Designing a minibinder for a single-stranded DNA-binding protein

The surface this binder covers is a stretch of beta strands and adjoining loops, where aromatic and aliphatic side chains lie among polar and charged ones. It belongs to the single-stranded DNA-binding protein of Metamycoplasma hyosynoviae. Nothing here has been tested at the bench: the structures and all effects on binding are a model's predictions.

Target sequence: MINKVILSGRIYTIFPNKTLENDVEFLDFIIANNTNGANNTANFIQIKCYGHLAKYVKNYQKVGNFIEVEGELRSYRLENKSILKIIAKKIFCISSSKEATDKADASDLIWDDE

Starting binder, a helical chain of 65 residues: SSDAAALNPQEQQAFVQYAESQGEKGEQYAQRAKQVKTQKEFQAVVQKFAAAMSELFAKEEELDS

Co-folded model of the target and the binder:
């Protein structure tokens, strides 16, 4: 069965990381994606990362970076409704903001097959 | 990116729409985000939202077993 998402956008918000009881770290962030031409409103899309990918985002990415995410959709139940999140499997940094260019770019493609 | 003190209405609308989809806690932050007058105040709401929601995400992960 196919469940694949590929999208790009700017990191809008990075949520604080958390560690599960089994020591797996996870982190969520929001990207702003603007492929909807009709109303010019950016799509805010939540991305969830686990393990080494969560550490990568925490340590090397920041708000404003333009990234590409490859992952899969997962449905979560929230009160009386289902919400969709993307579980990141690969993150590629397309560009960093100019304010961060002096900090060596650690934006290599990251693979995480959890 | 908006670097003025004034709100970016497109950014505000996108955040509000997203936060309203995030349950009661998200709806509370969406309402707060509609009431702020400056970009600085708006960003503070977004940061508080991120902190509050990360706690809920941790609970979701623990129940998702």
């Amino acid at each position: 069965m196919i469940n694949k998402v590929i999208l790009s956008g700017r990191i809008y918000t990075i949520f604080p990381n958390k560690t599960l009881e089994n020591d797996v770290e996870f982190l969520d962030f929001i990207i702003a994606n603007n492929t909807n031409g009709a109303n010019n409103t950016a799509n805010f899309i939540q991305i969830k990362c686990y393990g080494h990918l969560a550490k990568y985002v925490k340590n090397y990415q920041k708000v404003g970076n333009f990234i590409e995410v490859e992952g899969e959709l997962r449905s979560y139940r929230l009160e009386n409704k289902s919400i969709l999140k993307i579980i990141a499997k690969k993150i590629f940094c397309i560009s960093s903001s100019k304010e961060a260019t002096d900090k060596a770019d650690a934006s290599d493609l990251i693979w995480d097959d959890e | 990116s908006s670097d003025a003190a004034a709100l970016n209405p497109q950014e505000q609308q996108a955040f509000v729409q997203y936060a309203e989809s995030q349950g009661e806690k998200g709806e509370q932050y969406a309402q707060r985000a509609k009431q702020v007058k400056t970009q600085k105040e708006f960003q503070a709401v977004v940061q508080k939202f991120a902190a509050a929601m990360s706690e809920l995400f941790a609970k979701e992960e623990e129940l998702d077993s």

The binder's first helix lies against target Y12, I30, F44 and Q46, while its third runs past target F15 and F26 toward K48 and Y50. Each step makes substitutions in the parent sequence, meaning the best design so far.

1. What happens with Y18F in the first helix and V46Y in the third? The variant ranks worse, and the parent sequence stays. Phenylalanine still rests against target I30, F44 and Q46 but lacks the hydroxyl that hydrogen bonds to Q46. The new tyrosine adds a hydrogen bond to target T13, yet binder F49 and S54 lose their packing on target F15 and P16. Either substitution could be responsible.

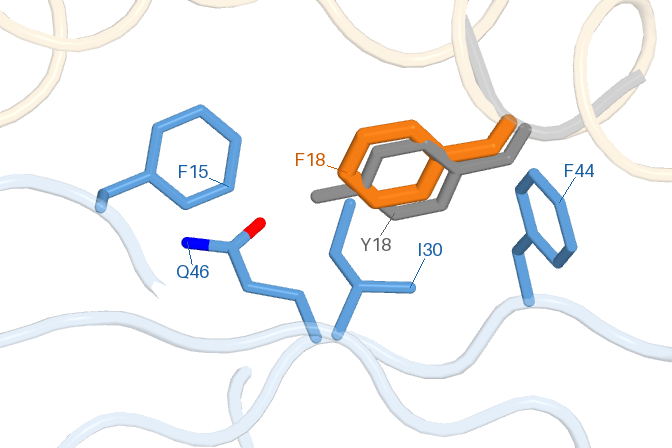
Y18F beside target F15, I30, F44 and Q46, with the old side chain gray, the new one orange and target residues blue. Only one of the repeated predictions is pictured each time, with dashes for its possible hydrogen bonds; some don't hold up in repeat predictions, and the text doesn't count them.

2. How do F42I and E55Q, both in the third helix, fare? They score below the parent sequence. Before and after, these positions only graze target Y12 and K18, respectively. Binder E11 loses its hydrogen bond to target Y12, and removing a negative charge near a lysine may also cost something, despite new packing from the first helix.

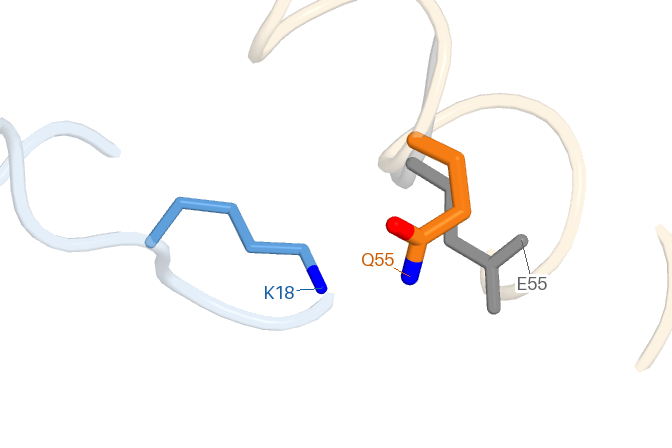
E55Q next to target K18.

3. What about Q10D in the first helix with Q43M in the third? The calculation disfavors the pair. Both glutamines sit at the fringe of the interface, near target N40 and Y12 respectively, and their replacements remain just as peripheral. The contacts do not explain the decline.

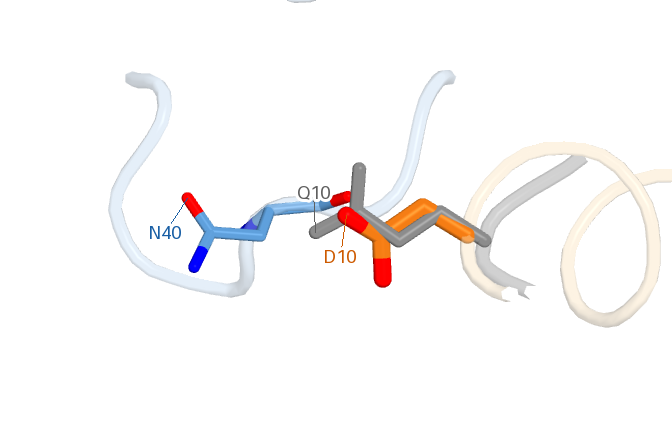
Q10D next to target N40.

4. Suppose the first helix takes S21R and the following loop takes G23L: what then? The design ranks far worse, and the model cannot place it reliably. The original small residues lie close to target L78 and its neighbors. Larger side chains may crowd that edge, or the loop may need glycine's backbone freedom.

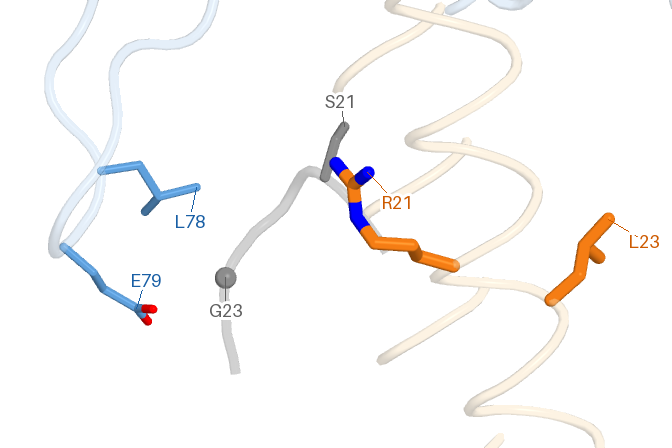
G23L and S21R near target L78 and E79, with the variant laid onto the earlier design's pose.

5. Where do A14V in the first helix and S54Y in the third leave the design? Far below the parent sequence, with no dependable placement. In the parent, binder A14 nestles against target F44 and binder S54 against target P16. Both substitutions add bulk at existing contacts, so crowding is a plausible cause.

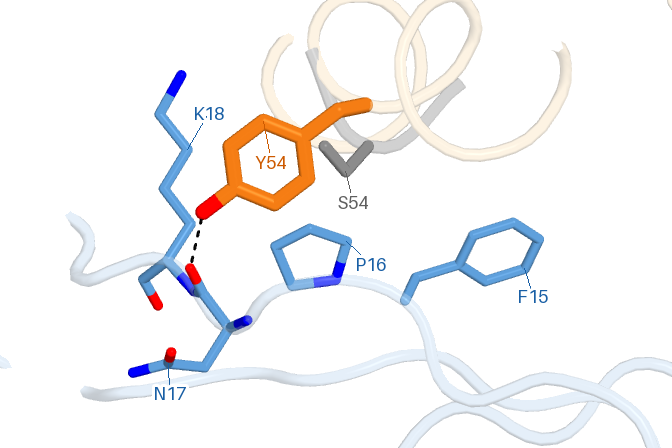
S54Y among target F15, P16, N17 and K18.

6. What follows from E60A and E61K, neighbors in the third helix? The variant underperforms badly in silico, and its position becomes uncertain. The two glutamates form salt bridges with target K85 and K48, respectively. Alanine removes one negative charge and lysine reverses the other, probably replacing attraction to K48 with repulsion.

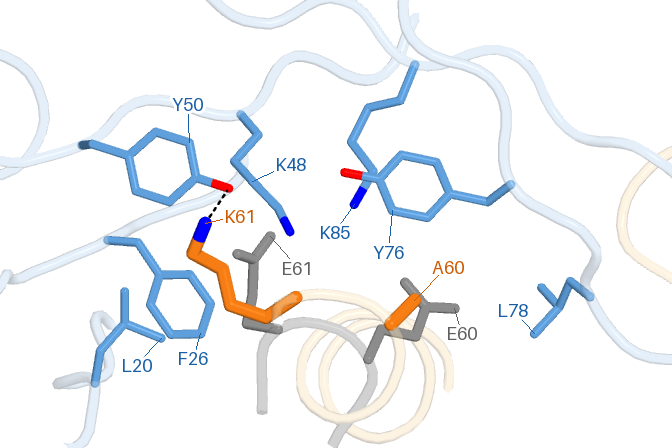
E61K and E60A with target L20, F26, K48, Y50, Y76, L78 and K85.

7. How does the third helix take F57L and D64N? This design ranks better and becomes the parent sequence. Leucine keeps the phenylalanine's contacts with target F15, F26 and D28, giving up Q46. Where aspartate only brushes target Y76, asparagine packs against it and hydrogen bonds to the backbone of target R77. Binder E60 and E62 also gain packing, and the credit cannot be divided between the substitutions.

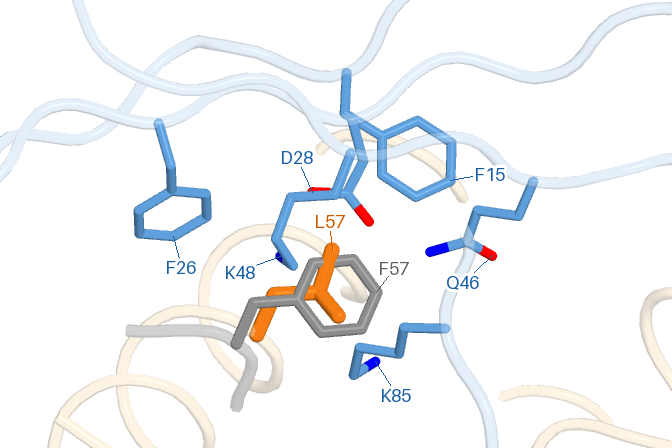
F57L among target F15, F26, D28, Q46, K48 and K85.

8. What comes of Y18V in the first helix and A58G in the third? The calculation strongly disfavors them. Valine reaches target F44 but loses the tyrosine's contacts with I30 and Q46, while glycine nearly loses the alanine's contact with target F26. Thinner packing under both helices is a likely cause, and glycine may also loosen its helix.

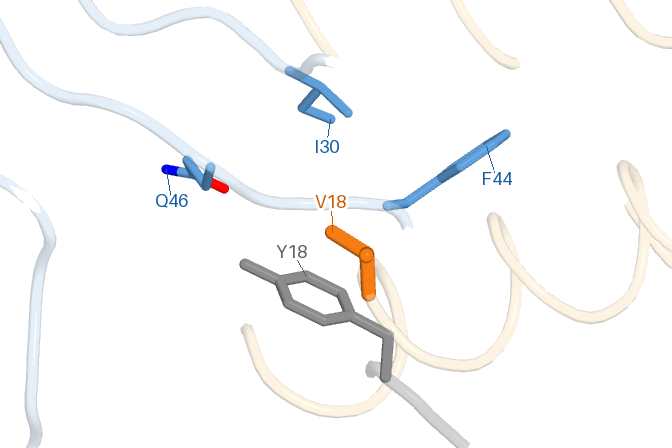
Y18V beside target I30, F44 and Q46.

9. And if E61P and N64D go in near the binder's C terminus? The result scores far below the parent sequence and has no trustworthy pose. Proline cannot supply the glutamate's salt bridge to target K48 or its hydrogen bonds to target Y50 and Y76, and it tends to break helices. That makes it the likelier culprit, although the asparagine against target Y76 is replaced too.

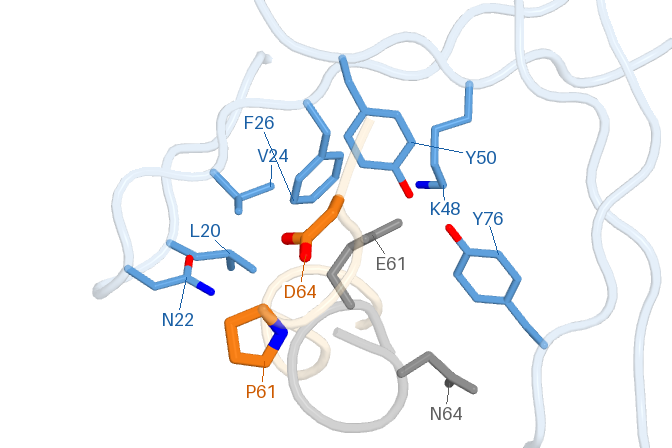
E61P and N64D laid onto the earlier design's pose, near target L20, F26, K48, Y50 and Y76.

10. What does N64D do when paired with A5D in the N-terminal loop? The design ranks about the same, so the parent sequence stands. Position 5 has no lasting target contact either way, and aspartate 64 gives up the packing on target Y76 and the bond to R77. The binder shifts, gaining a salt bridge from its E27 to target K81 while losing the one to K85. These trades may cancel, which further implicates proline in the previous step.

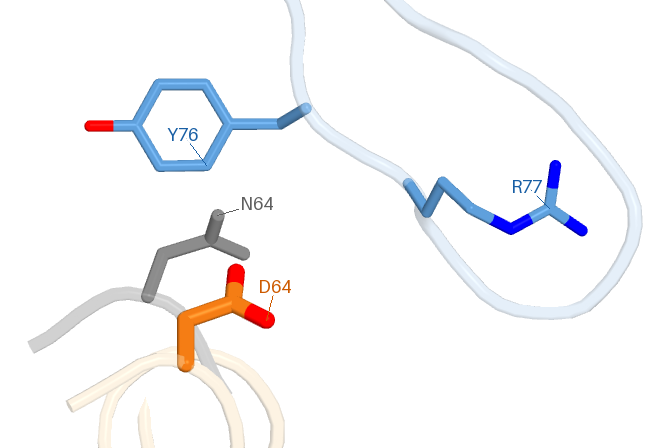
N64D beside target Y76 and R77.

11. How do A58N and E60D in the third helix compare? They rank far worse, leaving the binder's placement unresolved. In the parent, alanine sits against target F26, and glutamate reaches target L78 and K85. Asparagine may be too large and polar for the first site, while aspartate keeps the charge but shortens the reach. Both also form helices less readily.

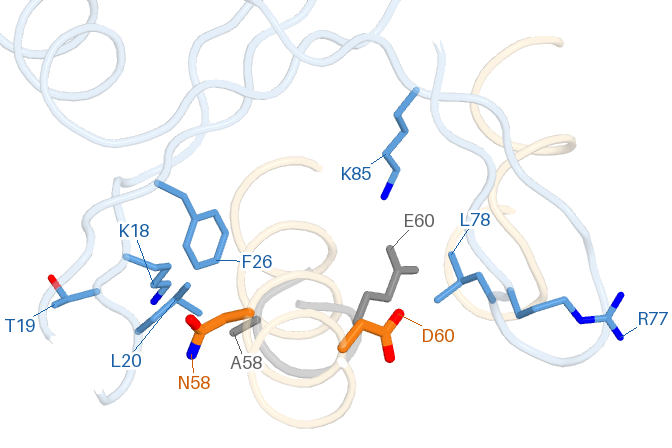
A58N and E60D with target K18, L20, F26, L78 and K85.

12. What is the effect of Y18L in the first helix with A51E in the third? The pair outperforms the parent sequence in silico and is carried forward. Leucine keeps contact with target I30 and F44, where valine keeps only F44, suggesting that nonpolar reach matters here and the bond to target Q46 is dispensable. Position 51 still just skirts target P16. The pose also shifts, bringing binder Q43 into a hydrogen bond with target Y12, so the gain may not be local.

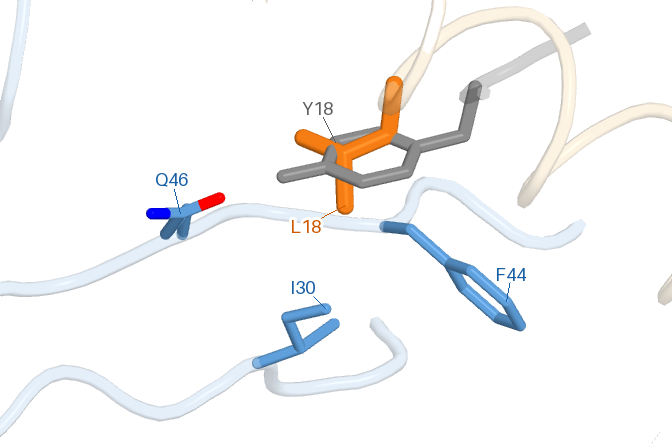
Y18L beside target I30, F44 and Q46.

13. Where do S54G and L63E, both in the third helix, land? Far below the parent sequence. Glycine loses the serine's packing on target P16, and binder A58 comes away from target K18 and F26. Position 63 goes from no stable contact to skimming target R77, L78 and E79. A more flexible helix could explain the losses, though the added charge may contribute.

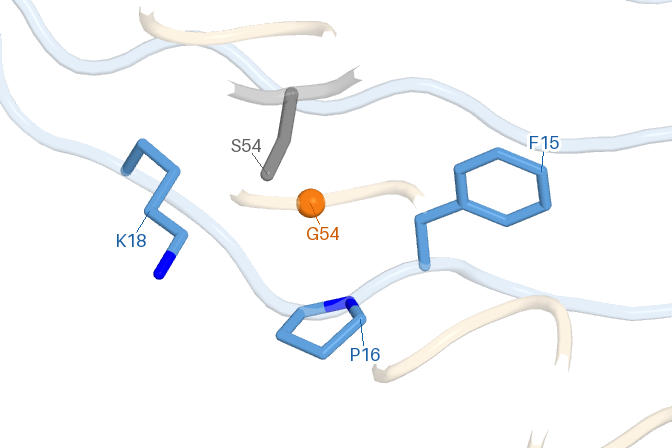
S54G near target F15, P16 and K18.

14. What does the calculation make of F42I and A50R in the third helix? It disfavors them heavily. Arginine trades the alanine's packing on target F15 for hydrogen bonds to target T13 and the I14 backbone, plus a salt bridge to D113. But the binder moves, its E11 lets go of target Y12, and position 42 loses its faint contact there. The new polar bonds apparently do not repay the disruption.

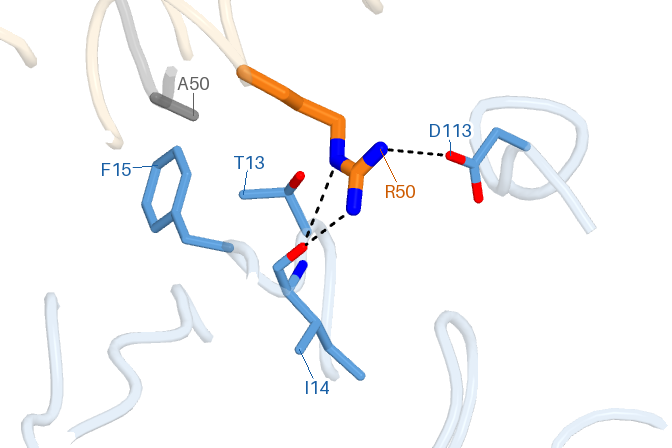
A50R with target T13, I14, F15 and D113.

15. How about Q43A and L57V along the same helix? The variant ranks far worse. Alanine cannot make the glutamine's hydrogen bond to target Y12. Valine touches target F15, F26 and D28 just as leucine does, but binder E62 separates from target L20 and E21. The lost bonds may matter, as may valine's branching next to the backbone, which suits helices poorly.

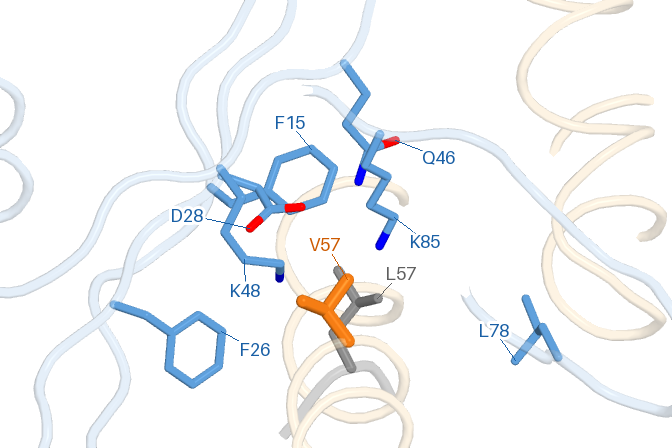
L57V among target F15, F26, D28, Q46, K48, L78 and K85.

16. What results when the third helix carries F42W and E61I? The design underperforms in silico. Tryptophan turns a marginal contact with target Y12 into a hydrogen bond, though binder Q43 loses its own. Isoleucine keeps the packing on target L20 and F26 but forfeits the salt bridge to K48 and the bond to Y50, suggesting that this site needs more than nonpolar contact.

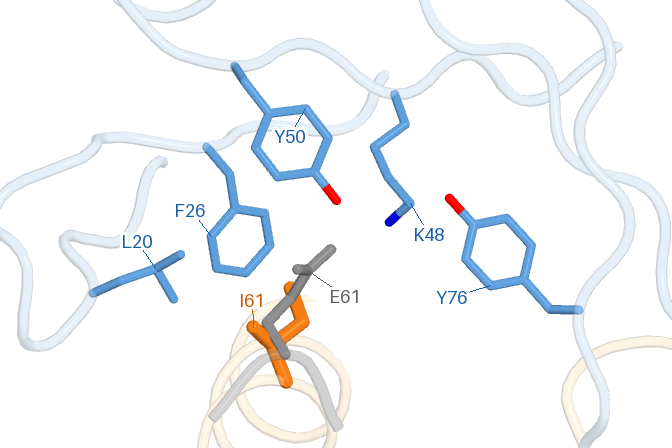
E61I among target L20, F26, K48, Y50 and Y76.

17. And Q43M together with S54G, again in the third helix? This pair scores far below the parent sequence. Methionine drops the hydrogen bond to target Y12, glycine drops the contact with target P16, and packing on target K18 and L20 thins out. Both variants with glycine 54 fall steeply, which casts suspicion on it without isolating it.

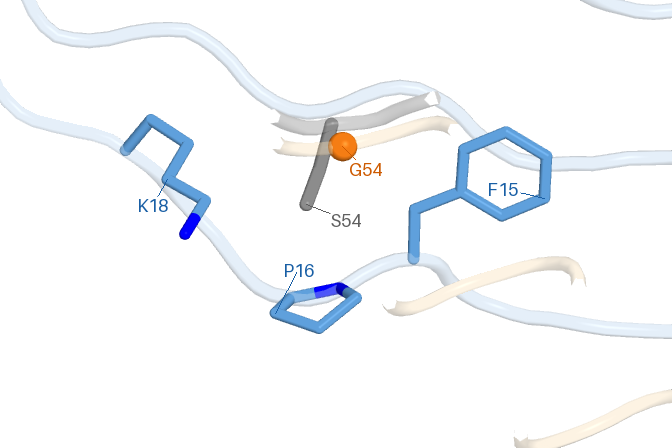
S54G beside target F15, P16 and K18.

18. What do A50L and L57Y bring to the third helix? They are favored by the calculation and are kept. Leucine retains the alanine's contact with target F15 and adds T13. Tyrosine preserves packing on target F15, F26 and D28, extends to L78 and K85, and hydrogen bonds to Q46 and K85, with a backbone hydrogen bond to Y76 as well. A ring tipped with a hydroxyl seems to suit this mixed surface, although either substitution may drive the gain, and binder Q43 and V46 lose contacts around target Y12.

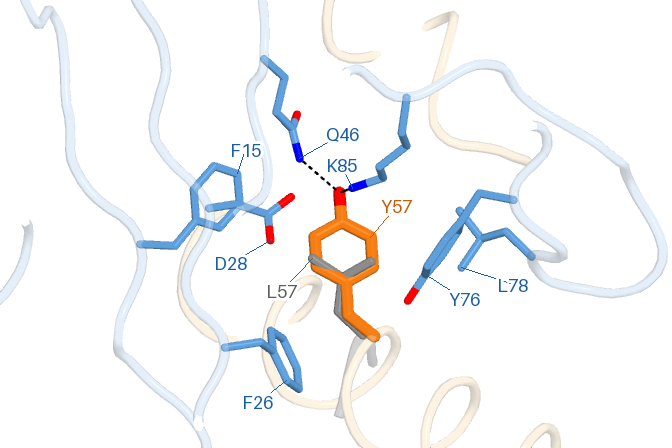
L57Y among target F15, F26, D28, Q46, Y76, L78 and K85.

This is the best design overall. It carries Y18L, A50L, A51E, F57Y and D64N relative to the start, ranks far better than that sequence, and has a confidently predicted interface.

Final sequence: SSDAAALNPQEQQAFVQLAESQGEKGEQYAQRAKQVKTQKEFQAVVQKFLEAMSELYAKEEELNS

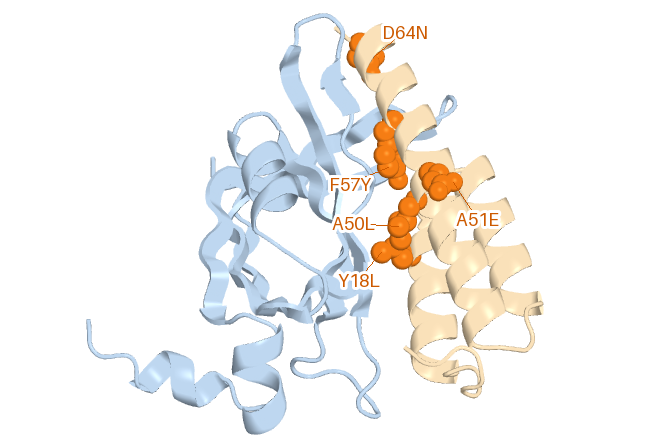
The whole final complex, with the target pale blue, the binder pale orange and side chains that differ from the start as orange spheres.

So what does this target want? Since substitutions come in pairs, individual preferences are inferences. On the binder's first helix, the predictions favor A14, F15 and L18 as a nonpolar face over target F44, with leucine also reaching I30, and E11 bonded to target Y12. On the third helix they favor leucine at 50 against target F15, tyrosine at 57 spanning aromatic and polar partners, and small serine and alanine at 54 and 58. Glutamate at 61 pairs with target K48 and Y50, while glutamate at 60 lies against target L78.

The predictions disfavor designs with glycine or proline in the third helix, valine at 18 or 57, arginine at 50, or no negative charge at 61. They also argue against extra bulk at binder positions 14, 21, 23, 54 and 58. An added hydrogen bond is no guarantee of better predicted binding when contacts elsewhere are lost.